Scientist: Which surface of the target does this binder cover?

Colleague: A patch of beta strands and adjoining loops on the fumarylacetoacetase-like C-terminal domain-containing protein from Bdellovibrionales, where hydrophobic side chains lie among charged ones. All structures and binding effects here are computed, not measured.

Scientist: The target sequence is: MSSQNSNNISRNIWAVGRNYANHARELNNEIPTTPVFFLKSGNCLETNSVIHLPTWSAEVHYELELALWLDENLSYSHFTLALDLTARDAQNQAKAKGLPWTLAKSFKGSCPIAPWVNLQEIESLDSLNFELFINKRSVQRGQSQDMIFKPQELLEYAKNHFPITAHDILLTGTPEGVGALRSGDSLDAILQSEDREILTCHWDVI

The starting minibinder, 75 residues long, is: MSPLQRAANRLLRRARRRFPLTSEHVFFLRIATHRVGDNPSKEFVREFIGEYPGFNPREKAQVLAILLEELARVQ

Structure prediction before any mutation:
């Protein structure tokens, strides 16, 4: 059995819900007063450009999010874009029955992720802009300045409440514009720091 | 800065001389430059630009012509 390379595998994916006011409003949610965390298994990460929709869901939604990597000092060292894929039908059923969101959030391939970028390449996480296009139509646009809880606030909360460890990932929430994916969809995303291009990435849904 | 990032910057500068660009236009053109840059065929480039609803036909023709010229400099 080959040894695991900690640079290639995250232990946990800590994700935050309702961290953008317009997204909370589009789903008829109150603006939270404390961060709303949930967990995606680290095995949900998918680094290739193909999205496989689970056969048991009719309504998997895209959620474009800024992703942050924790280093050995439990500090952010890298950032990128990821999709917090959500089986919305399963989530709604779980909410109605007071059940955990594990099925809705932690299914196989539910966290497609772009290559990591070193934080030293930018001056601040507060000036990031990102956008998602599906079939050449803009569906989500976000700015890190619009987060209700800033990245450092999220990290402080997580340190105080959860067993975070090196190489964990934080997903920082999604802006408004979520919606369902269909087989054959072509996704393109871009991340900029102020006016400087940081990365582009794409995924194809099969 | 990569060759494709430089090509996207030149595309944007040249397109702005022809018509106004919104921030969505800028993001789309950067994506387009990267998607077509490694495997440029005129058919793929035409389809990729043509499917974007944010440009009218004149704007699409202008962007396509510029993009093909800038990609040729990279190849």
């Amino acid at each position: 059995m080959s040894s695991q390379n900690s640079n290639n595998i995250s232990r946990n994916i800590w994700a935050v819900g309702r961290n953008y006011a317009n997204h909370a409003r589009e789903l008829n949610n109150e603006i939270p007063t404390t961060p709303v965390f949930f967990l995606k298994s680290g095995n949900c990460l998918e680094t290739n450009s193909v999205i496989h929709l689970p056969t048991w869901s009719a309504e998997v939604h895209y959620e474009l999010e800024l992703a942050l990597w924790l280093d050995e000092n439990l500090s952010y060292s890298h950032f990128t874009l990821a999709l917090d894929l959500t089986a919305r039908d399963a989530q709604n059923q779980a909410k109605a029955k007071g059940l955990p969101w594990t099925l809705a959030k932690s299914f196989k391939g539910s966290c497609p992720i772009a290559p990591w970028v070193n934080l030293q390449e930018i001056e601040s996480l507060d000036s990031l802009n990102f956008e998602l296009f599906i079939n050449k139509r803009s569906v989500q646009r976000g700015q890190s300045q619009d987060m209700i809880f800033k990245p450092q606030e999220l990290l402080e909360y997580a340190k105080n409440h959860f067993p975070i460890t090196a190489h964990d990932i934080l997903l920082t929430g999604t802006p408004e514009g979520v919606g369902a994916l269909r087989s054959g969809d072509s996704l393109d995303a871009i991340l900029q720091s102020e006016d400087r291009e940081i990365l582009t990435c794409h995924w194809d849904v099969i | 800065m990569s060759p494709l990032q430089r090509a996207a910057n030149r595309l944007l500068r040249r397109a702005r001389r022809r018509f106004p660009l919104t921030s969505e236009h800028v993001f789309f053109l950067r994506i387009a430059t990267h998607r077509v840059g490694d495997n440029p065929s005129k058919e793929f480039v035409r389809e990729f630009i043509g499917e974007y609803p944010g440009f009218n036909p004149r704007e699409k023709a202008q962007v396509l012509a510029i993009l093909l010229e800038e990609l040729a400099r990279v190849q």

How do they meet?

Colleague: The binder's second helix lies across target F133 and I190, while its third helix and a loop sit by target K136. Each step is compared with the reference, the best design so far.

Scientist: Does the mutation Q5M make the binder stick better to the target?

Colleague: No, predicted binding is far worse. Binder Q5, in the first helix, only grazes target E197, yet with methionine the binder cannot be placed reliably. So faint a contact doesn't explain so large a loss.

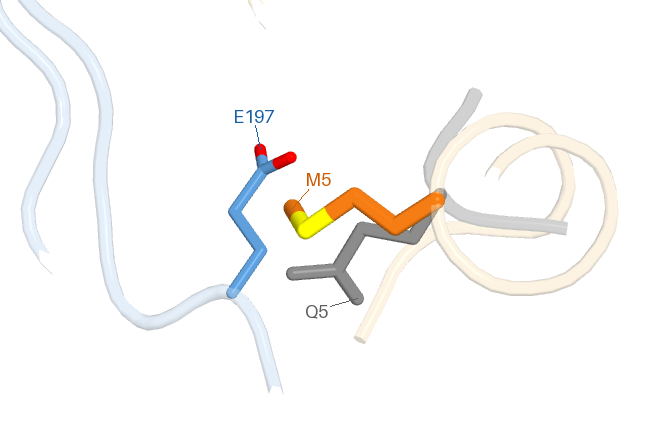
Q5M beside target E197, with the old side chain gray, the new one orange and the target's residues blue. The close-ups each come from a single predicted structure, whose polar contacts are dashed; a bond that most other predictions lack is treated as absent in the text.

Scientist: How would R30D change the interaction?

Colleague: It is predicted to weaken it greatly. Binder R30, in the second helix, rests against target I190, hydrogen-bonds to Q192 and forms a salt bridge with E197. The variant has no dependable binding arrangement. Aspartate is much shorter, and probably puts a negative charge near the target's acidic E197.

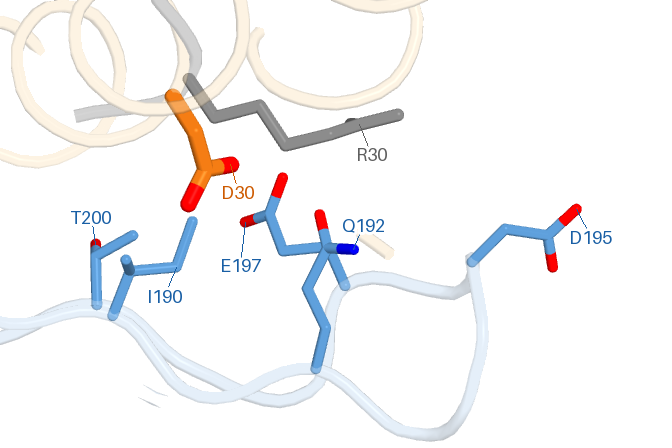
R30D laid onto the earlier design's pose, with target I190, Q192, D195, E197 and T200.

Scientist: How would binding shift if the binder took on E51K?

Colleague: It would likely weaken sharply, according to the prediction. Binder E51, in the third helix, lies against target K136 and makes a salt bridge with it. With lysine the docking becomes uncertain, plausibly because an attraction has turned into a repulsion.

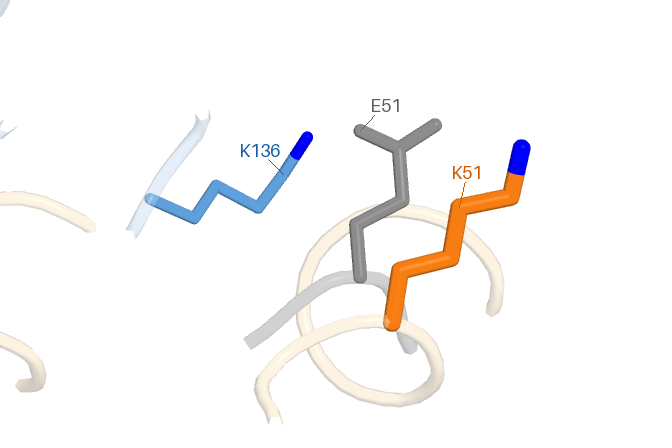
E51K beside target K136.

Scientist: With H34K, is binding tightened or loosened?

Colleague: Loosened a great deal, by the look of the prediction. Binder H34, in the second helix, hydrogen-bonds to target E197 and sits against T200, whereas lysine only brushes T200. Elsewhere, binder Q5 gains a hydrogen bond to the backbone of target E197, and binder F27 reaches target N129 and F130, but binder R35 loses its close fit against target D188. A positive charge near E197 sounds attractive, but histidine's shape and hydrogen bond seem to matter more.

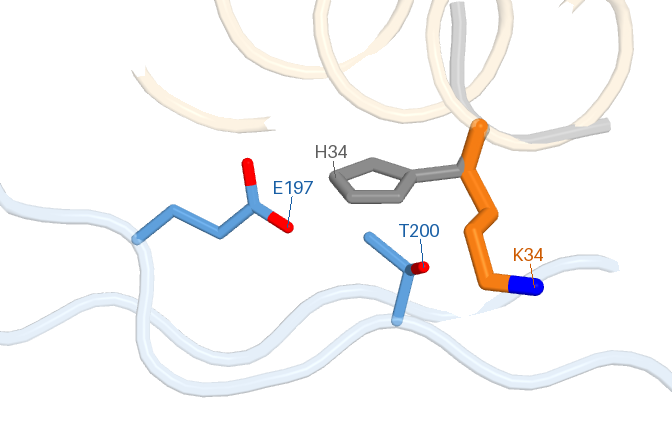
H34K with target E197 and T200.

Scientist: Imagine a binder that differs from the reference only by E51R. How would its affinity compare?

Colleague: Its predicted affinity is far lower. The glutamate that pairs with target K136 is gone, and no convincing complex emerges. Arginine and lysine fare alike here, which suggests that a positive charge is unwelcome beside that target lysine.

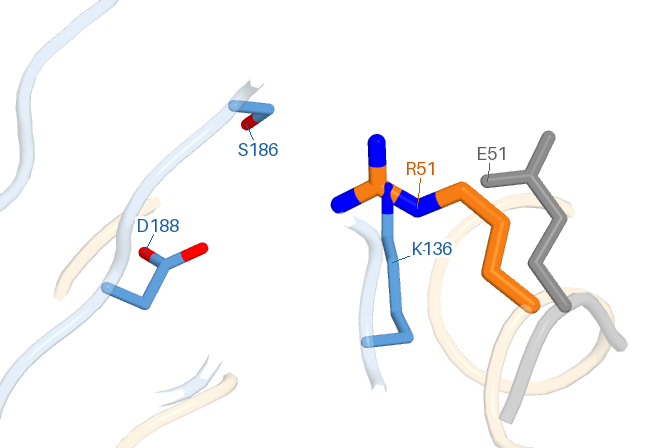
E51R laid onto the earlier design's pose, with target K136, S186 and D188.

Scientist: What is the expected effect of Y52G on binding?

Colleague: It is expected to diminish binding severely. Binder Y52, in the loop after the third helix, leans on target K136, and the glycine variant's position is unresolved. An aromatic ring can cover the hydrocarbon part of a lysine. Glycine offers no such surface and may also make the loop too mobile.

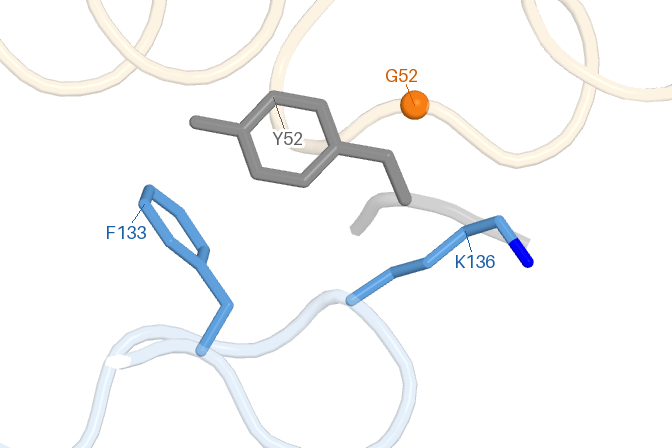
Y52G with target F133 and K136.

Scientist: Does F27N make the binder stick better?

Colleague: No, it makes computed binding much worse. Binder F27, in the second helix, contacts target E131, F133, I190 and Q192. With asparagine there is no trustworthy placement. A likely reason is that a polar amide beside F133 and I190 gives up water without finding good hydrogen-bond partners.

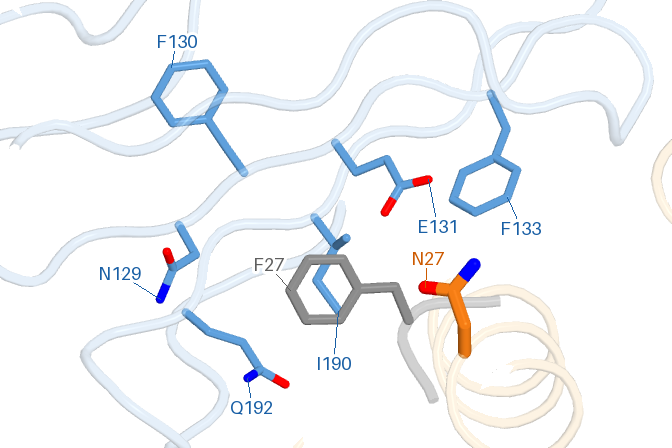
F27N laid onto the earlier design's pose, with target residues including E131, F133, I190 and Q192.

Scientist: How would R35F change the interaction?

Colleague: It would weaken the modelled interaction drastically. Binder R35, in the second helix, lies along target D188 and H202 and forms a salt bridge with D188. The variant settles into no clear complex. Phenylalanine keeps bulk but cannot make that bridge, which may account for the loss.

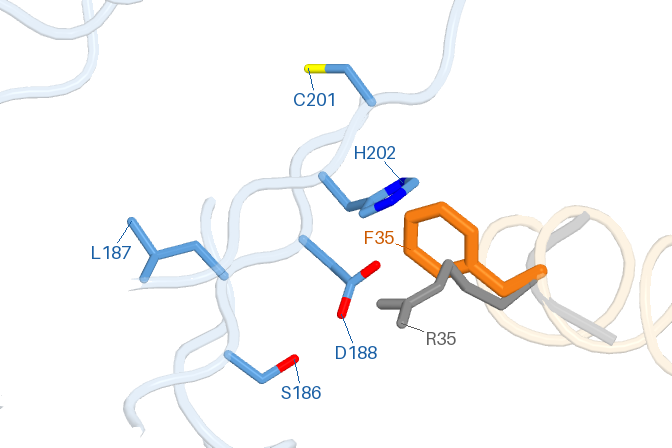
R35F laid onto the earlier design's pose, with target residues including S186, D188 and H202.

Scientist: How would binding shift with V45A?

Colleague: It would probably strengthen, the prediction says, so V45A joins the reference. Neither valine nor alanine at this third-helix position keeps contact with the target, although binder H34 gains a hydrogen bond to target T200. The smaller side chain might let the helices settle differently, but any such effect is indirect.

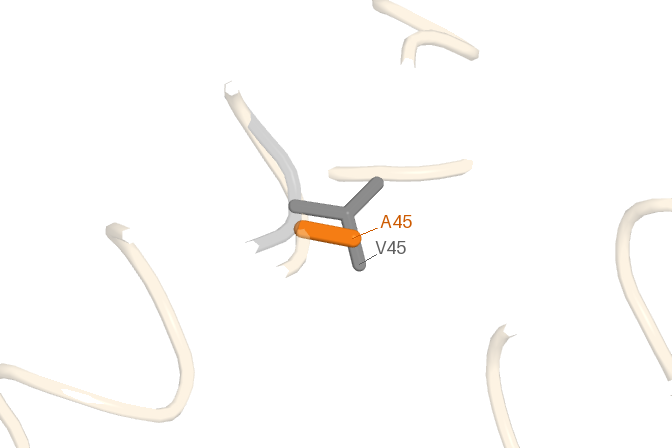
V45A, with no target residue close enough to be drawn.

Scientist: With S23D added to that reference, is binding tightened or loosened?

Colleague: Loosened, as modelled, so serine stays. In this reference, binder S23 in the second helix lightly touches target R141, while aspartate makes no lasting contact with the target. One might expect a salt bridge, but opposite charges also need the right geometry to pair.

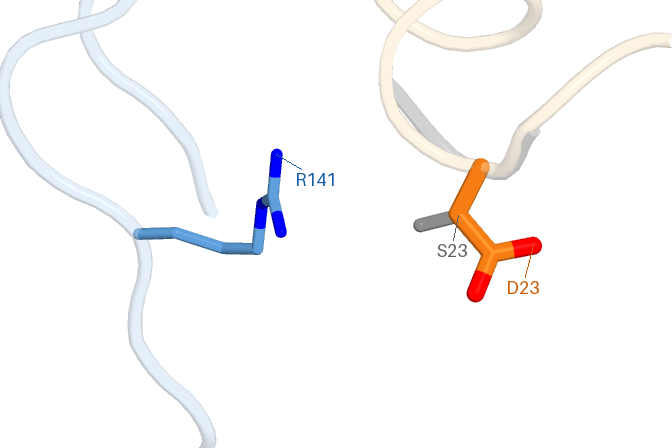
S23D with target R141.

Scientist: Suppose the only difference from the reference is F28I. How does affinity compare?

Colleague: Computed affinity is much lower. Binder F28, in the second helix, nestles against target F133 and K136, and isoleucine leaves the binding arrangement in doubt. Hydrophobicity alone appears insufficient, as a shorter, branched side chain probably cannot reproduce the ring's reach and flat face.

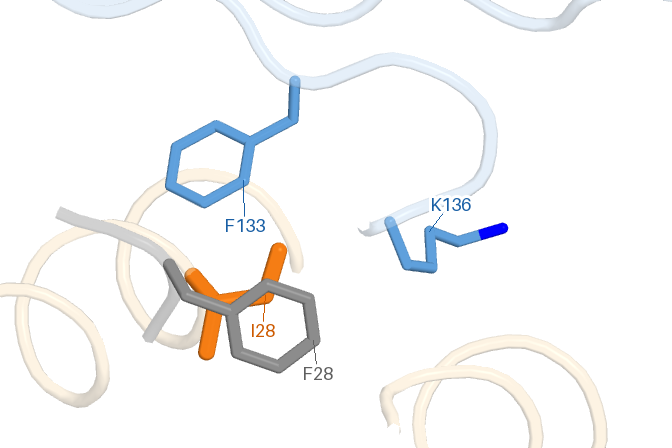
F28I with target F133 and K136.

Scientist: What is the expected effect of P3A?

Colleague: It is expected to enhance binding, and it is carried forward with V45A. Neither proline nor alanine at this first-helix position has a persistent target contact. The hydrogen bond from binder H34 to target T200 disappears, so the contacts don't explain the gain. Alanine may simply suit this part of the helix better.

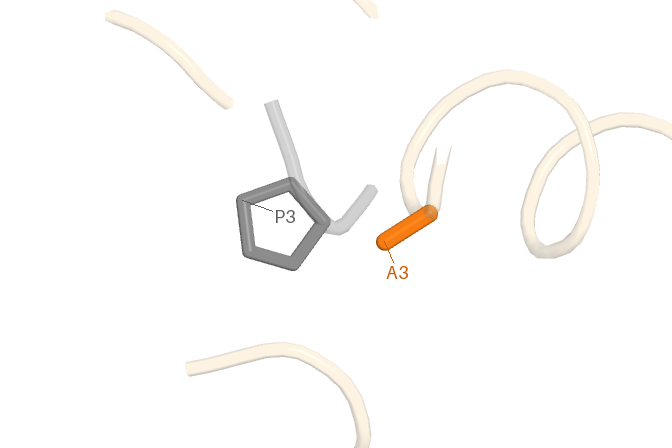
P3A with the old binder laid onto the new pose and no target residue close enough to be drawn.

Scientist: Does Q5R make the binder stick better?

Colleague: No, predicted binding stays roughly where it was, and the reference keeps glutamine. Binder Q5 now rests against target E197. Arginine does too, but also comes near the positive target R196, so attraction and repulsion may cancel. Compared with methionine, this hints that a polar residue suits the position, though the two steps use different references.

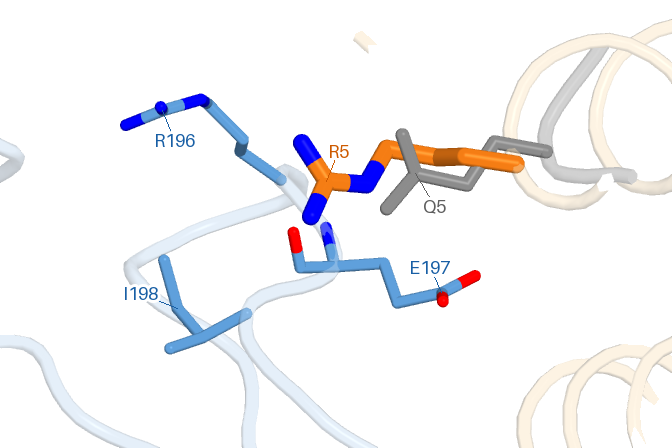
Q5R with target R196, E197 and I198.

Scientist: How would Y52D change the interaction?

Colleague: It would weaken it greatly, by the prediction. The binder loop gives up the tyrosine that lies against target K136, and the complex is no longer well defined. Aspartate could in principle pair with lysine, yet it fares like glycine. Together they suggest that the ring's surface is what counts.

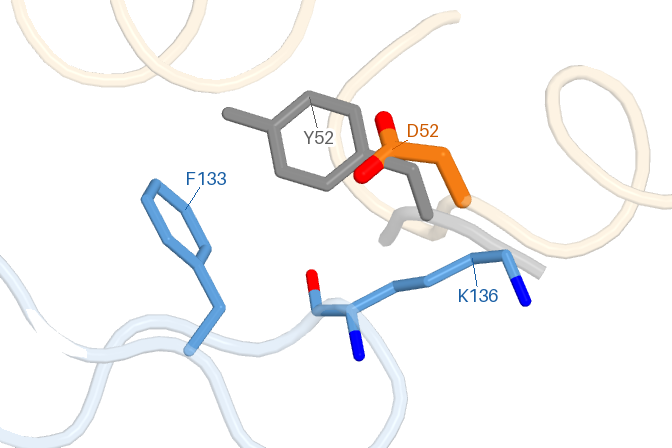
Y52D with target F133 and K136.

Scientist: How would binding shift if the binder took on R35K?

Colleague: Predicted binding would likely weaken steeply. Arginine engages target D188 and H202, whereas lysine gives no reliable docking despite keeping the charge. Since phenylalanine also does poorly, the site seems to need arginine's combination of charge, reach and a flat, hydrogen-bonding tip.

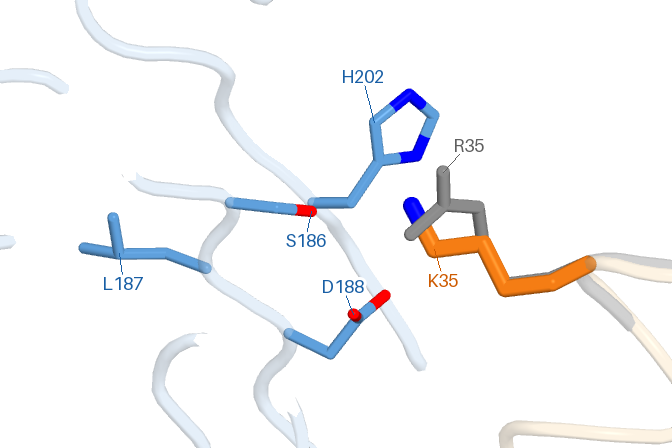
R35K laid onto the earlier design's pose, with target S186, L187, D188 and H202.

Scientist: With F27A, is binding tightened or loosened?

Colleague: Tightened, by the look of the prediction, and F27A enters the reference. Alanine keeps the contact with target F133 but gives up those with E131, I190 and Q192. Binder R30 loses its salt bridge with target E197 and gains a hydrogen bond to the backbone of target D195, while binder I31 regains a contact with target A189 that the starting design has. Removing the ring may let the helix seat better. Set beside asparagine, albeit on an earlier reference, alanine suggests that being nonpolar matters more here than being large.

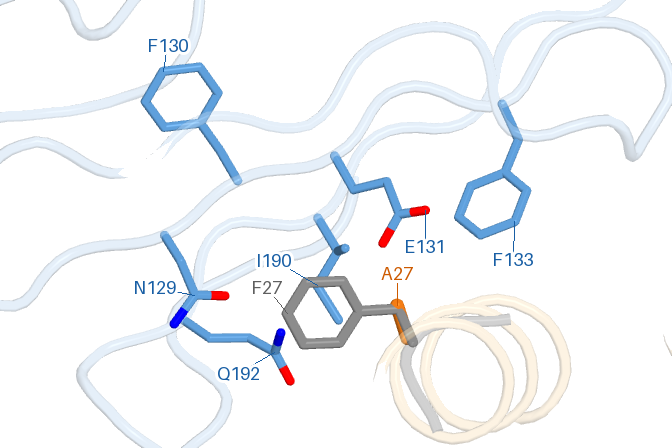
F27A with target N129, F130, E131, F133, I190 and Q192.

Scientist: Which design comes out best overall?

Colleague: The one carrying P3A/F27A/V45A. It is predicted to bind far better than the start, with a confidently modelled interface. Its sequence is: MSALQRAANRLLRRARRRFPLTSEHVAFLRIATHRVGDNPSKEFAREFIGEYPGFNPREKAQVLAILLEELARVQ

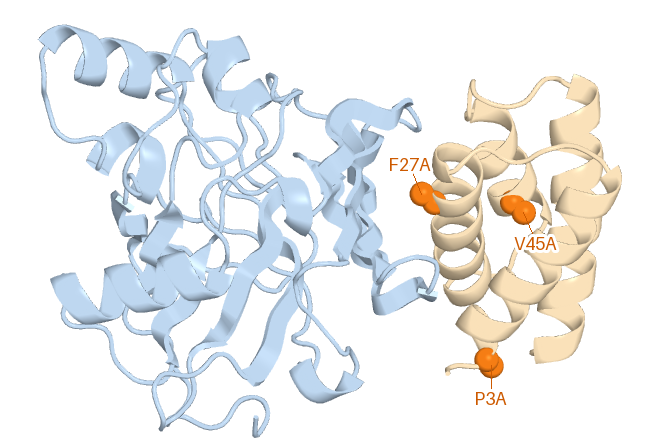
The whole final complex, with the target pale blue, the binder pale orange and the side chains of P3A/F27A/V45A as orange spheres.

Scientist: So what does this target want from a binder?

Colleague: The predictions favor a second helix with a nonpolar center: a small residue at 27 and an aromatic F28 against target F133, with I31, which no step varies, covering target F133 and I190. Around that center they favor binder R30 reaching target Q192 and the D195 backbone, binder H34 hydrogen-bonding to target E197, and arginine specifically at 35 for target D188. Target K136 is best met by an acidic E51 and an aromatic Y52 on the binder. Away from the interface, alanine is favored at binder positions 3 and 45.

On the binder, the predictions argue against a positive charge at 51, aspartate at 23 or 30, asparagine at 27, methionine at 5, and removing the rings at 28 or 52. They also disfavor lysine at 34 or 35, where matching the target's charge does not appear to make up for the wrong shape.